The target was a DUF2294 family protein from Chloroflexota.

Target sequence: MHDMSLYQKFEETLVVALRTLWEQAHGTSVGQVRVLVGPDSVAAQIEGALSPAERTMAQSVDGRLLLQRYAEQLLAVIQPDLRAQVESITGHRVVSAGVRADVDTGHVLCFFVLNESLALLSTPNAESPL

Starting minibinder sequence: SVERIKERLFGIAAYLFIRGLPEVEKQGEAYEDFAERLEKEVKARAREKLKSYSPDVREQAMRLLDRVFEAIKEGAKQLSAAKAAQ

Predicted structure:
């Protein structure tokens, strides 16, 4: 049995949650979902978040603007459930969130700011700085 | 403010178009036909919701929707062309 950090457990659980919510709301499968949990933030990347049709539209300036507005609205649709999952898993409140669609890579990036640091929960064998 | 109204309308139109594409594809509807009926629906809803605003706000919002649906219709043409090339 291997020890896993508290951050690693949060990240693994949030990957499942974000994939489920995004795929249900967006209507297409995605590739890799990567989550990085920091002391007071959560960052996520959804690979392959844009469908082939959406990537076709991204070839124009107006299409790229449509896709960014779409991603912002989609986050607004899923944010209550996603925020609740982030809060339940981390034990902290989300105080702000954001999304960006990167049309060149087809990735979507999400970011959540938490109300308190997670660092105090993750040091069972901390070095003795004091 | 009129900027927030315009941003919301842009977001809603983009959302409804892009989110609607999987079902349009399943149903076999032409992308251009979908864009046309979506334009009518969104503009009708916007006119109703904007009744309580000043004429200037309504005019700016409707001009934004004209531009947004020009972009959506161009996107629909691109999708149709890509489909035909397959």
């Amino acid at each position: 049995m291997h020890d896993m950090s508290l951050y690693q457990k949060f990240e693994e659980t949030l990957v499942v949650a974000l994939r489920t919510l995004w795929e249900q709301a967006h209507g297409t499968s995605v590739g890799q979902v990567r989550v990085l949990v920091g002391p007071d933030s959560v960052a996520a990347q959804i690979e392959g978040a844009l469908s082939p049709a959406e990537r076709t539209m991204a070839q124009s300036v107006d299409g790229r603007l449509l896709l960014q507005r779409y991603a912002e609205q989609l986050l607004a649709v899923i944010q209550p459930d996603l925020r609740a999952q982030v809060e339940s898993i981390t034990g902290h409140r989300v105080v702000s969130a954001g999304v960006r669609a990167d049309v060149d890579t087809g990735h979507v990036l999400c970011f959540f700011v938490l109300n308190e640091s997670l660092a105090l929960l993750s040091t069972p064998n901390a070095e003795s700085p004091l | 403010s009129v900027e927030r109204i315009k941003e919301r309308l842009f977001g809603i139109a983009a959302y409804l178009f892009i989110r609607g594409l999987p079902e349009v594809e399943k149903q076999g509807e032409a992308y251009e036909d979908f864009a046309e009926r979506l334009e009518k629906e969104v503009k009708a809803r916007a006119r109703e919701k904007l009744k309580s605003y000043s004429p200037d706000v309504r005019e700016q919002a409707m001009r934004l929707l004209d531009r947004v649906f020009e972009a959506i219709k161009e996107g629909a043409k691109q999708l149709s062309a890509a489909k035909a090339a397959q």

All structures and outcomes described here were computational predictions of the binding interface, and none was measured.

## Trial 1: I72E

The swap I72E, in binder helix 3, was predicted to be a large regression from the starting design. Ile72 had rested against the target's Leu66, whereas the glutamate variant could not be placed on the target with confidence. A charge was probably poorly suited to this nonpolar contact. The starting sequence remained the working design.

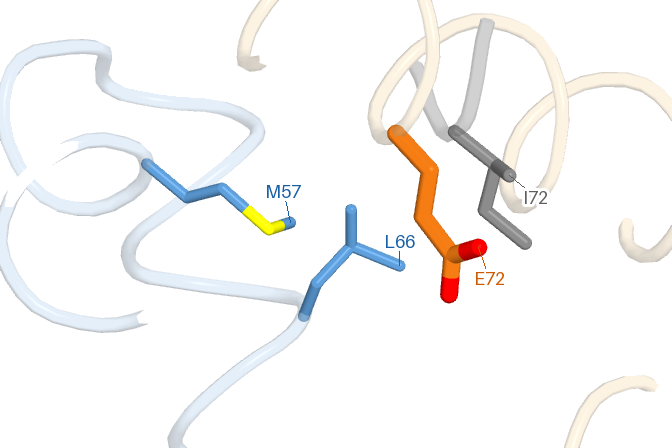
I72E overlaid on the earlier pose near target Met57 and Leu66, with the old side chain in gray, the new one in orange and target residues in blue. Here and below, any dashes link polar atoms that lie close in one sampled model; some don't hold up in repeat predictions, and the text doesn't count them.

## Trial 2: Y15F

Predicted binding after Y15F, in helix 1, deteriorated sharply, and the swap was discarded. Tyr15 had lain against the target's Tyr70, Gln73, Leu74 and Val77. Phenylalanine kept the ring and lacked only the hydroxyl, yet no reliable complex emerged. Since the tyrosine had shown no hydrogen bond to the target, the contacts did not explain the loss.

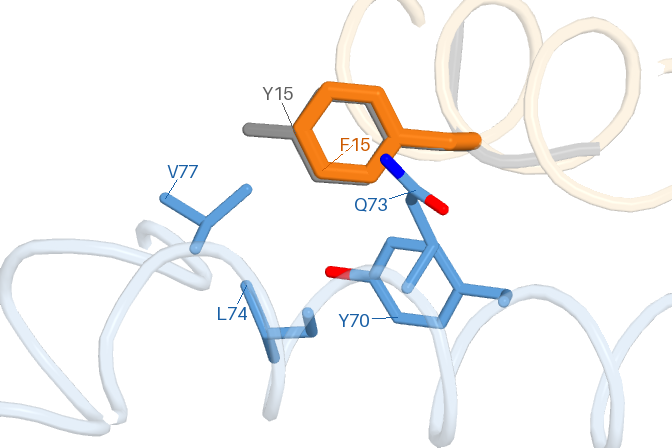
Y15F overlaid on the earlier pose, with target Tyr70, Gln73, Leu74 and Val77.

## Trial 3: Y15V

The computed consequence of Y15V for complex formation was a large loss. The variant had no dependable binding mode, and Tyr15 was retained. A short, branched valine may have been unable to span the target surface from Tyr70 to Val77, although size could not be the whole explanation, because phenylalanine had also fared badly.

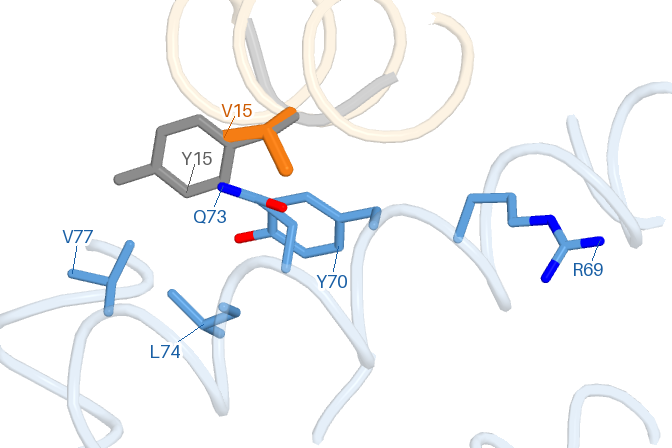
Y15V overlaid on the earlier pose, with target Arg69, Tyr70, Gln73, Leu74 and Val77.

## Trial 4: G11S, Y15L, F17I and I18M

With G11S, Y15L, F17I and I18M in helix 1, the target was expected to be held far more weakly. In the working design, Gly11 had grazed the target's Arg69 and Gln73, Phe17 had met its Met57, and Ile18 had nestled among its Glu54, Leu67 and Tyr70. Reshaping these positions while removing the ring at binder position 15 left the placement uncertain. No single swap could be blamed, and none was kept.

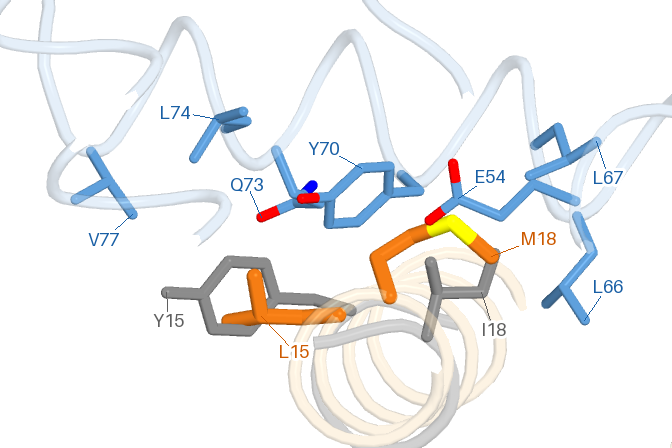
I18M and Y15L, with target Glu54, Leu66, Leu67, Tyr70, Gln73, Leu74 and Val77.

## Trial 5: A71I

A71I, applied to helix 3, yielded a much tighter binder in the prediction. Ala71 had reached only the target's Asp62, while isoleucine also reached its Leu66. The larger side chain probably extended the nonpolar cover that binder Phe10, Ala14 and Ile72 already gave this leucine. Elsewhere, binder Gln78 gained a hydrogen bond to the backbone of target Thr56. This variant became the working design.

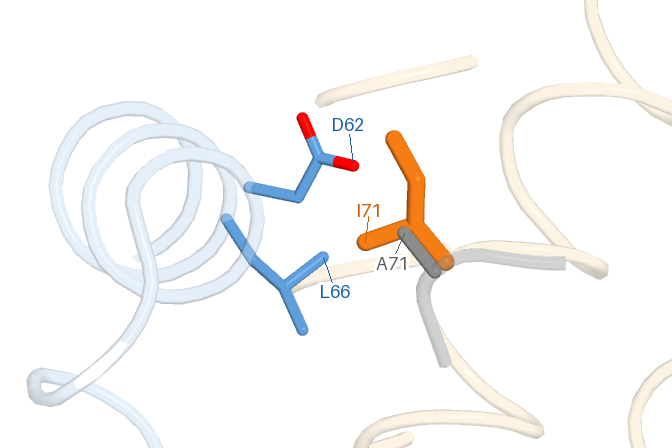
A71I, with target Asp62 and Leu66.

## Trial 6: E74K

The binder with E74K was predicted to bind about as avidly as the working design. Glu74, in helix 3, had made no lasting contact with the target, and lysine only brushed the target's Asp62, apparently too loosely for the opposite charges to matter. A new hydrogen bond from binder Gln78 to target Ser60 brought no evident net benefit, and Glu74 stayed.

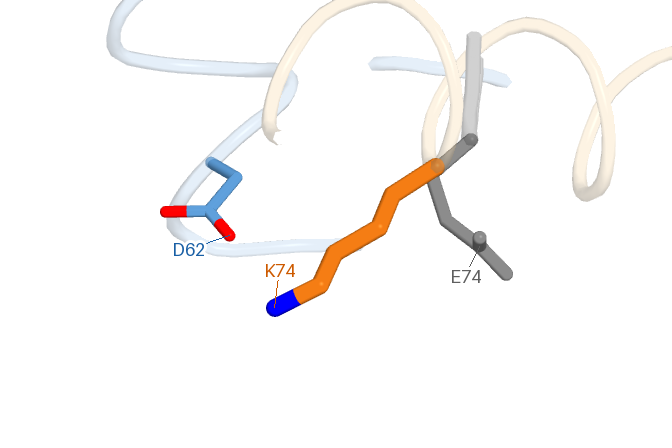
E74K, with target Asp62.

## Trial 7: Y15F, P55E, G75N and L79I

Together, Y15F, P55E, G75N and L79I gave a predicted improvement on the working design. In helix 3, Asn75 settled against the target's Met57, which glycine had scarcely reached. Ile79 preserved the contacts of leucine with target Ala53, Thr56 and Met57, and binder position 55 had no stable partner before or after. In helix 1, Phe15 kept target Tyr70, Gln73 and Leu74 but gave up Val77.

New hydrogen bonds joined the backbones of binder Glu7 and Gly11 to target Arg69 and Gln73, respectively, and binder Arg19 to the backbone of target Gln24. Binder Ala14 parted from target Tyr70, and binder Gln78 lost its bond to target Thr56. The gain could not be assigned to any one swap, but Y15F, damaging alone in the starting design, was evidently tolerated in this setting. All four swaps were carried forward.

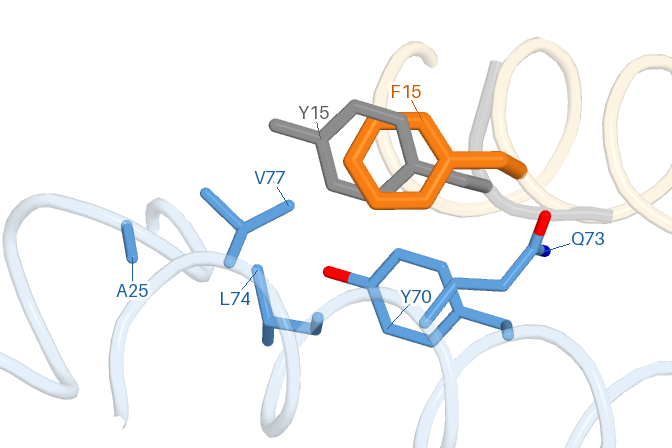
Y15F, with target Ala25, Tyr70, Gln73, Leu74 and Val77.

## Trial 8: P22E

Modelled binding after P22E deteriorated. Pro22, in helix 1, had fitted against the target's loop residues Gly27 and Thr28, whereas glutamate only skimmed Thr28. The compact ring probably suited this loop better than a flexible, charged chain. Binder Asn75 gained contact with target Leu66, but binder Ile18 left target Glu54, and the hydrogen bonds to target Gln24 and Gln73 disappeared. Proline was retained.

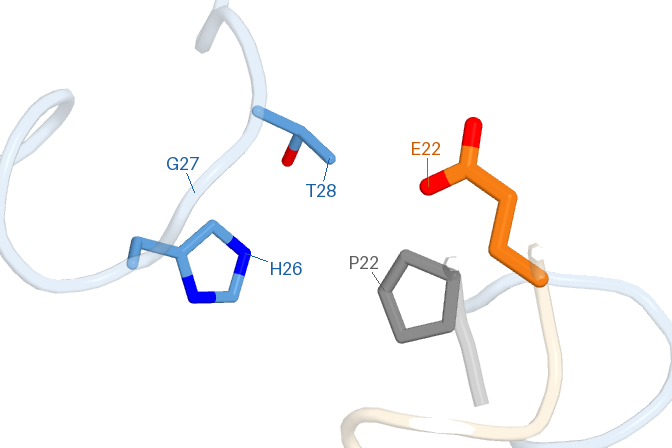
P22E, with target His26, Gly27 and Thr28.

## Trial 9: F10V, G11A, A14L and I18K

For F10V, G11A, A14L and I18K, all in helix 1, the predicted effect on complex formation was a heavy loss. Phe10 had covered the target's Leu65, Leu66 and Arg69, with Ala14 alongside, and Ile18 had sat among the target's Glu54, Met57, Leu66, Leu67 and Tyr70. No convincing arrangement survived the swaps. Loss of the ring, crowding at the small positions 11 and 14, and burial of a lysine were all plausible causes that the trial could not separate. The set was dropped.

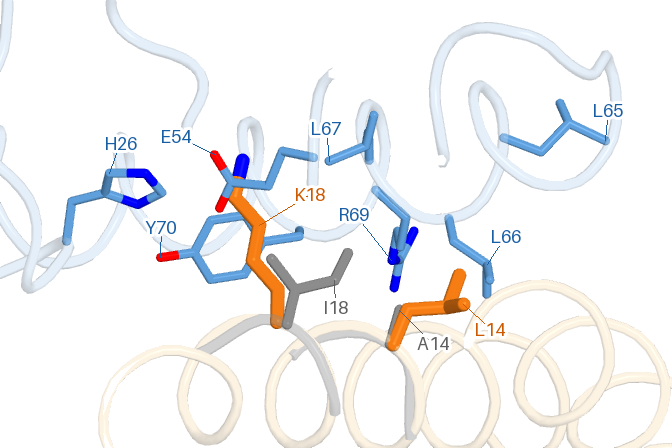
I18K and A14L overlaid on the earlier pose, with target His26, Glu54, Leu65, Leu66, Leu67, Arg69 and Tyr70.

## Trial 10: A82S

With A82S in helix 3, the target was expected to be held more weakly. Ala82 had leaned on the target's Thr56, and serine formed a hydrogen bond to it instead. Meanwhile, the bonds from binder Glu7 to target Arg69 and from binder Arg19 to target Gln24 were lost. The new bond may not have repaid these losses and the cost of drawing a hydroxyl out of water. Alanine was kept.

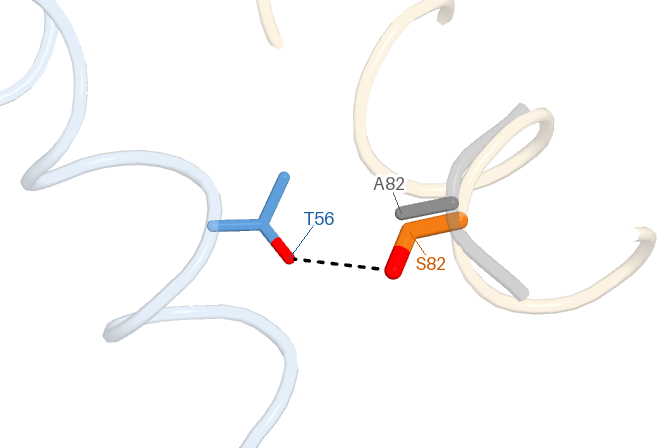
A82S, with target Thr56.

## Trial 11: R19Q

R19Q, applied to helix 1, yielded a looser predicted binder. Arg19 had hydrogen-bonded to the backbone of target Gln24 and Ala25 while lying against Ala25, His26 and Tyr70. Glutamine kept only the bond to Ala25 and the contact with Tyr70, probably because it lacked the reach and multiple donors of arginine. Binder Gly11 also lost its bond to target Gln73, and binder Pro22 left target Gly27, although binder Asn75 reached target Leu66. The swap was not adopted.

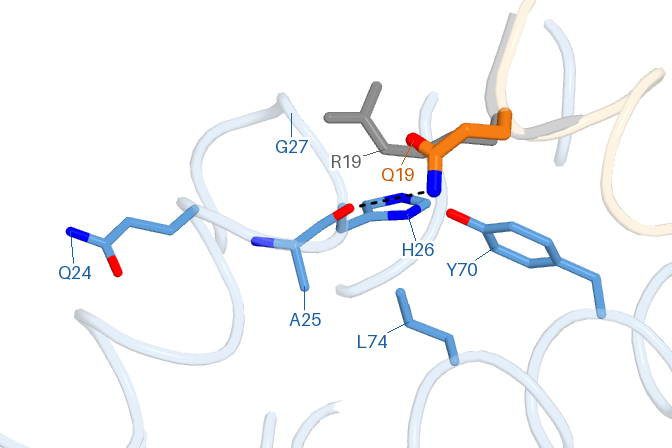
R19Q, with target Gln24, Ala25, His26, Gly27, Tyr70 and Leu74.

## Trial 12: R19L

The binder with R19L was predicted to bind far less avidly than the working design. Its position on the target was unresolved, and Arg19 again stayed. A leucine side chain cannot donate hydrogen bonds, so the decline from arginine through glutamine to leucine suggested that bonding to the target backbone was central to this position.

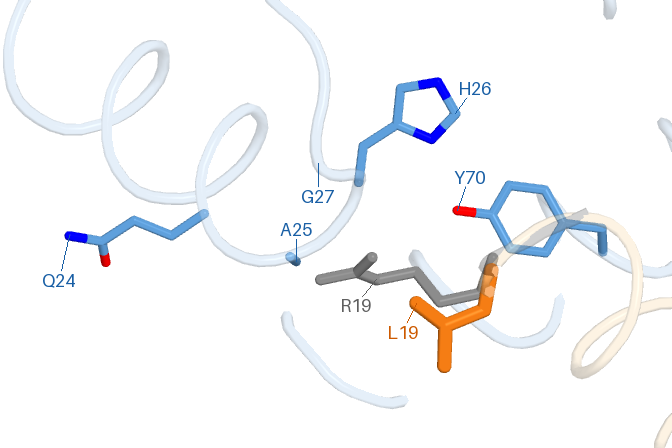
R19L overlaid on the earlier pose, with target Gln24, Ala25, His26, Gly27 and Tyr70.

## Trial 13: F17W

F17W, in helix 1, was computed to be a large regression. Phe17 had sat firmly against the target's Met57, while tryptophan made only glancing contact with Met57 and Leu66. Binder Phe10 lost target Leu66, and the backbone bonds of binder Glu7 and Gly11 vanished, though binder Phe15 gained target Val77. These scattered changes suggested that the bulkier ring had shifted the helix. Phenylalanine was retained.

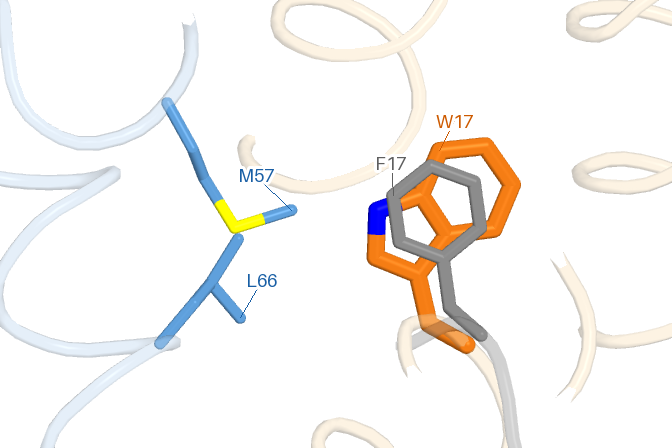
F17W, with target Met57 and Leu66.

## Trial 14: F10Y, F17E, I18W and N75D

After F10Y, F17E, I18W and N75D, predicted binding deteriorated greatly, and no trustworthy complex was obtained. Binder Phe17 and Asn75 had both contacted the target's Met57, so the swaps would have brought negative charges beside a nonpolar side chain. Tryptophan might also have overfilled the site of binder Ile18, and Tyr10 added a hydroxyl near the target's Leu65 and Leu66. Their separate effects were unknown, and none was carried forward.

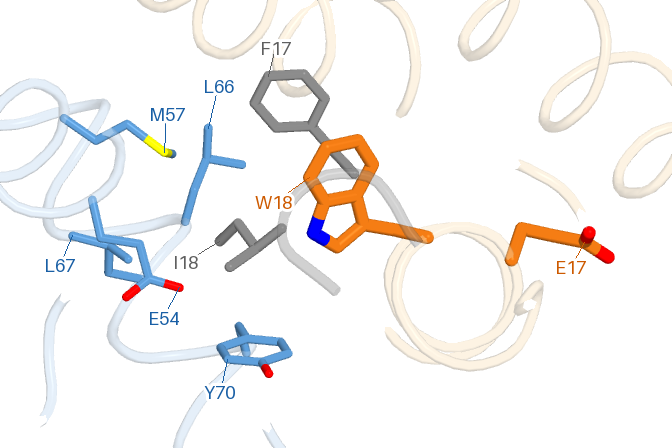
I18W and F17E overlaid on the earlier pose, with target Glu54, Met57, Leu66, Leu67 and Tyr70.

## Trial 15: E7Q

The modelled consequence of E7Q for complex formation was a loss. Glu7, in helix 1, had bonded through its backbone to the target's Arg69, which glutamine hardly touched. The negative side chain may have helped to hold the arginine within reach. Binder Gly11, Arg19 and Pro22 also lost their respective contacts with target Gln73, Tyr70 and Gly27, while binder Phe15 and Asn75 gained target Val77 and Leu66. Glu7 was kept.

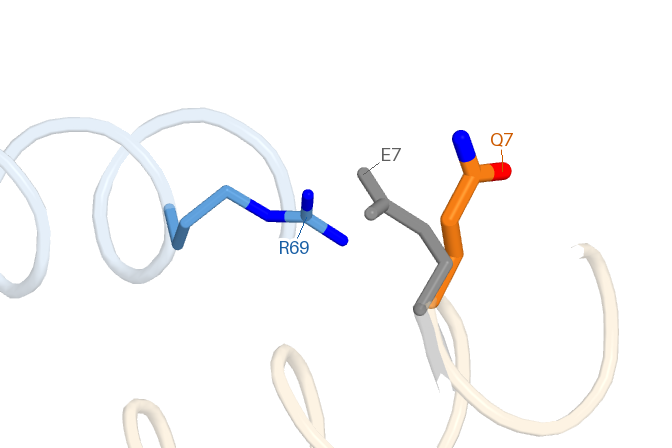
E7Q, with target Arg69.

## Trial 16: L21D

With L21D in helix 1, the target was expected to be held much more weakly. Leu21 had only lightly touched the target's Ala53 and Met57, yet the variant could not be placed reliably. Such slight contacts did not account for the result, although aspartate may have weakened the helix or been repelled by the target's nearby Glu54. The swap was discarded.

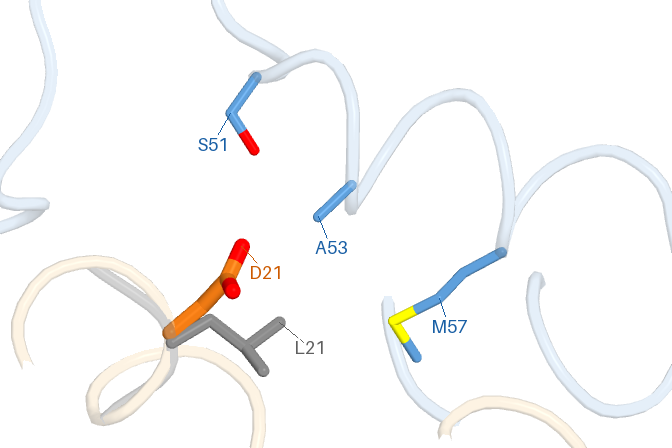
L21D overlaid on the earlier pose, with target Ser51, Ala53 and Met57.

## The final design and the preferences of the target

The best design overall was that of trial 7, which carried Y15F, P55E, A71I, G75N and L79I. Its interface was modelled with confidence, and its predicted binding was far better than that of the starting design.

Final sequence: SVERIKERLFGIAAFLFIRGLPEVEKQGEAYEDFAERLEKEVKARAREKLKSYSEDVREQAMRLLDRVFEIIKENAKQISAAKAAQ

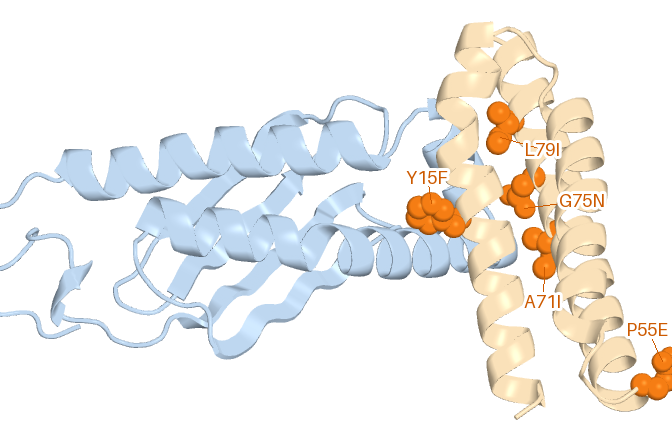
The final complex, with the target in pale blue, the binder in pale orange and the side chains that differ from the start as orange spheres.

The predictions favored a closely fitted, largely nonpolar face, formed by binder helices 1 and 3, over the target's Met57, Leu66 and Tyr70. In helix 1, this comprised phenylalanines at positions 10, 15 and 17, isoleucine at 18 and small residues at 11 and 14, although positions 10, 11, 14 and 18 were varied only in groups, and the choice of ring at 15 depended on context. In helix 3, isoleucines at 71 and 72 were favored against target Leu66, with A71I giving the only gain traceable to a single swap. Binder Asn75, Ile79 and Ala82 covered the stretch around target Thr56 and Met57.

Around this face, the predictions favored glutamate at binder position 7 near target Arg69, arginine at 19 to bond with the backbone of target Gln24 and Ala25, and proline at 22 against the adjoining loop. They disfavored acidic residues at binder positions 21, 22 and 72, tryptophan at 17, valine at 15, serine at 82, and shorter, uncharged side chains at 19.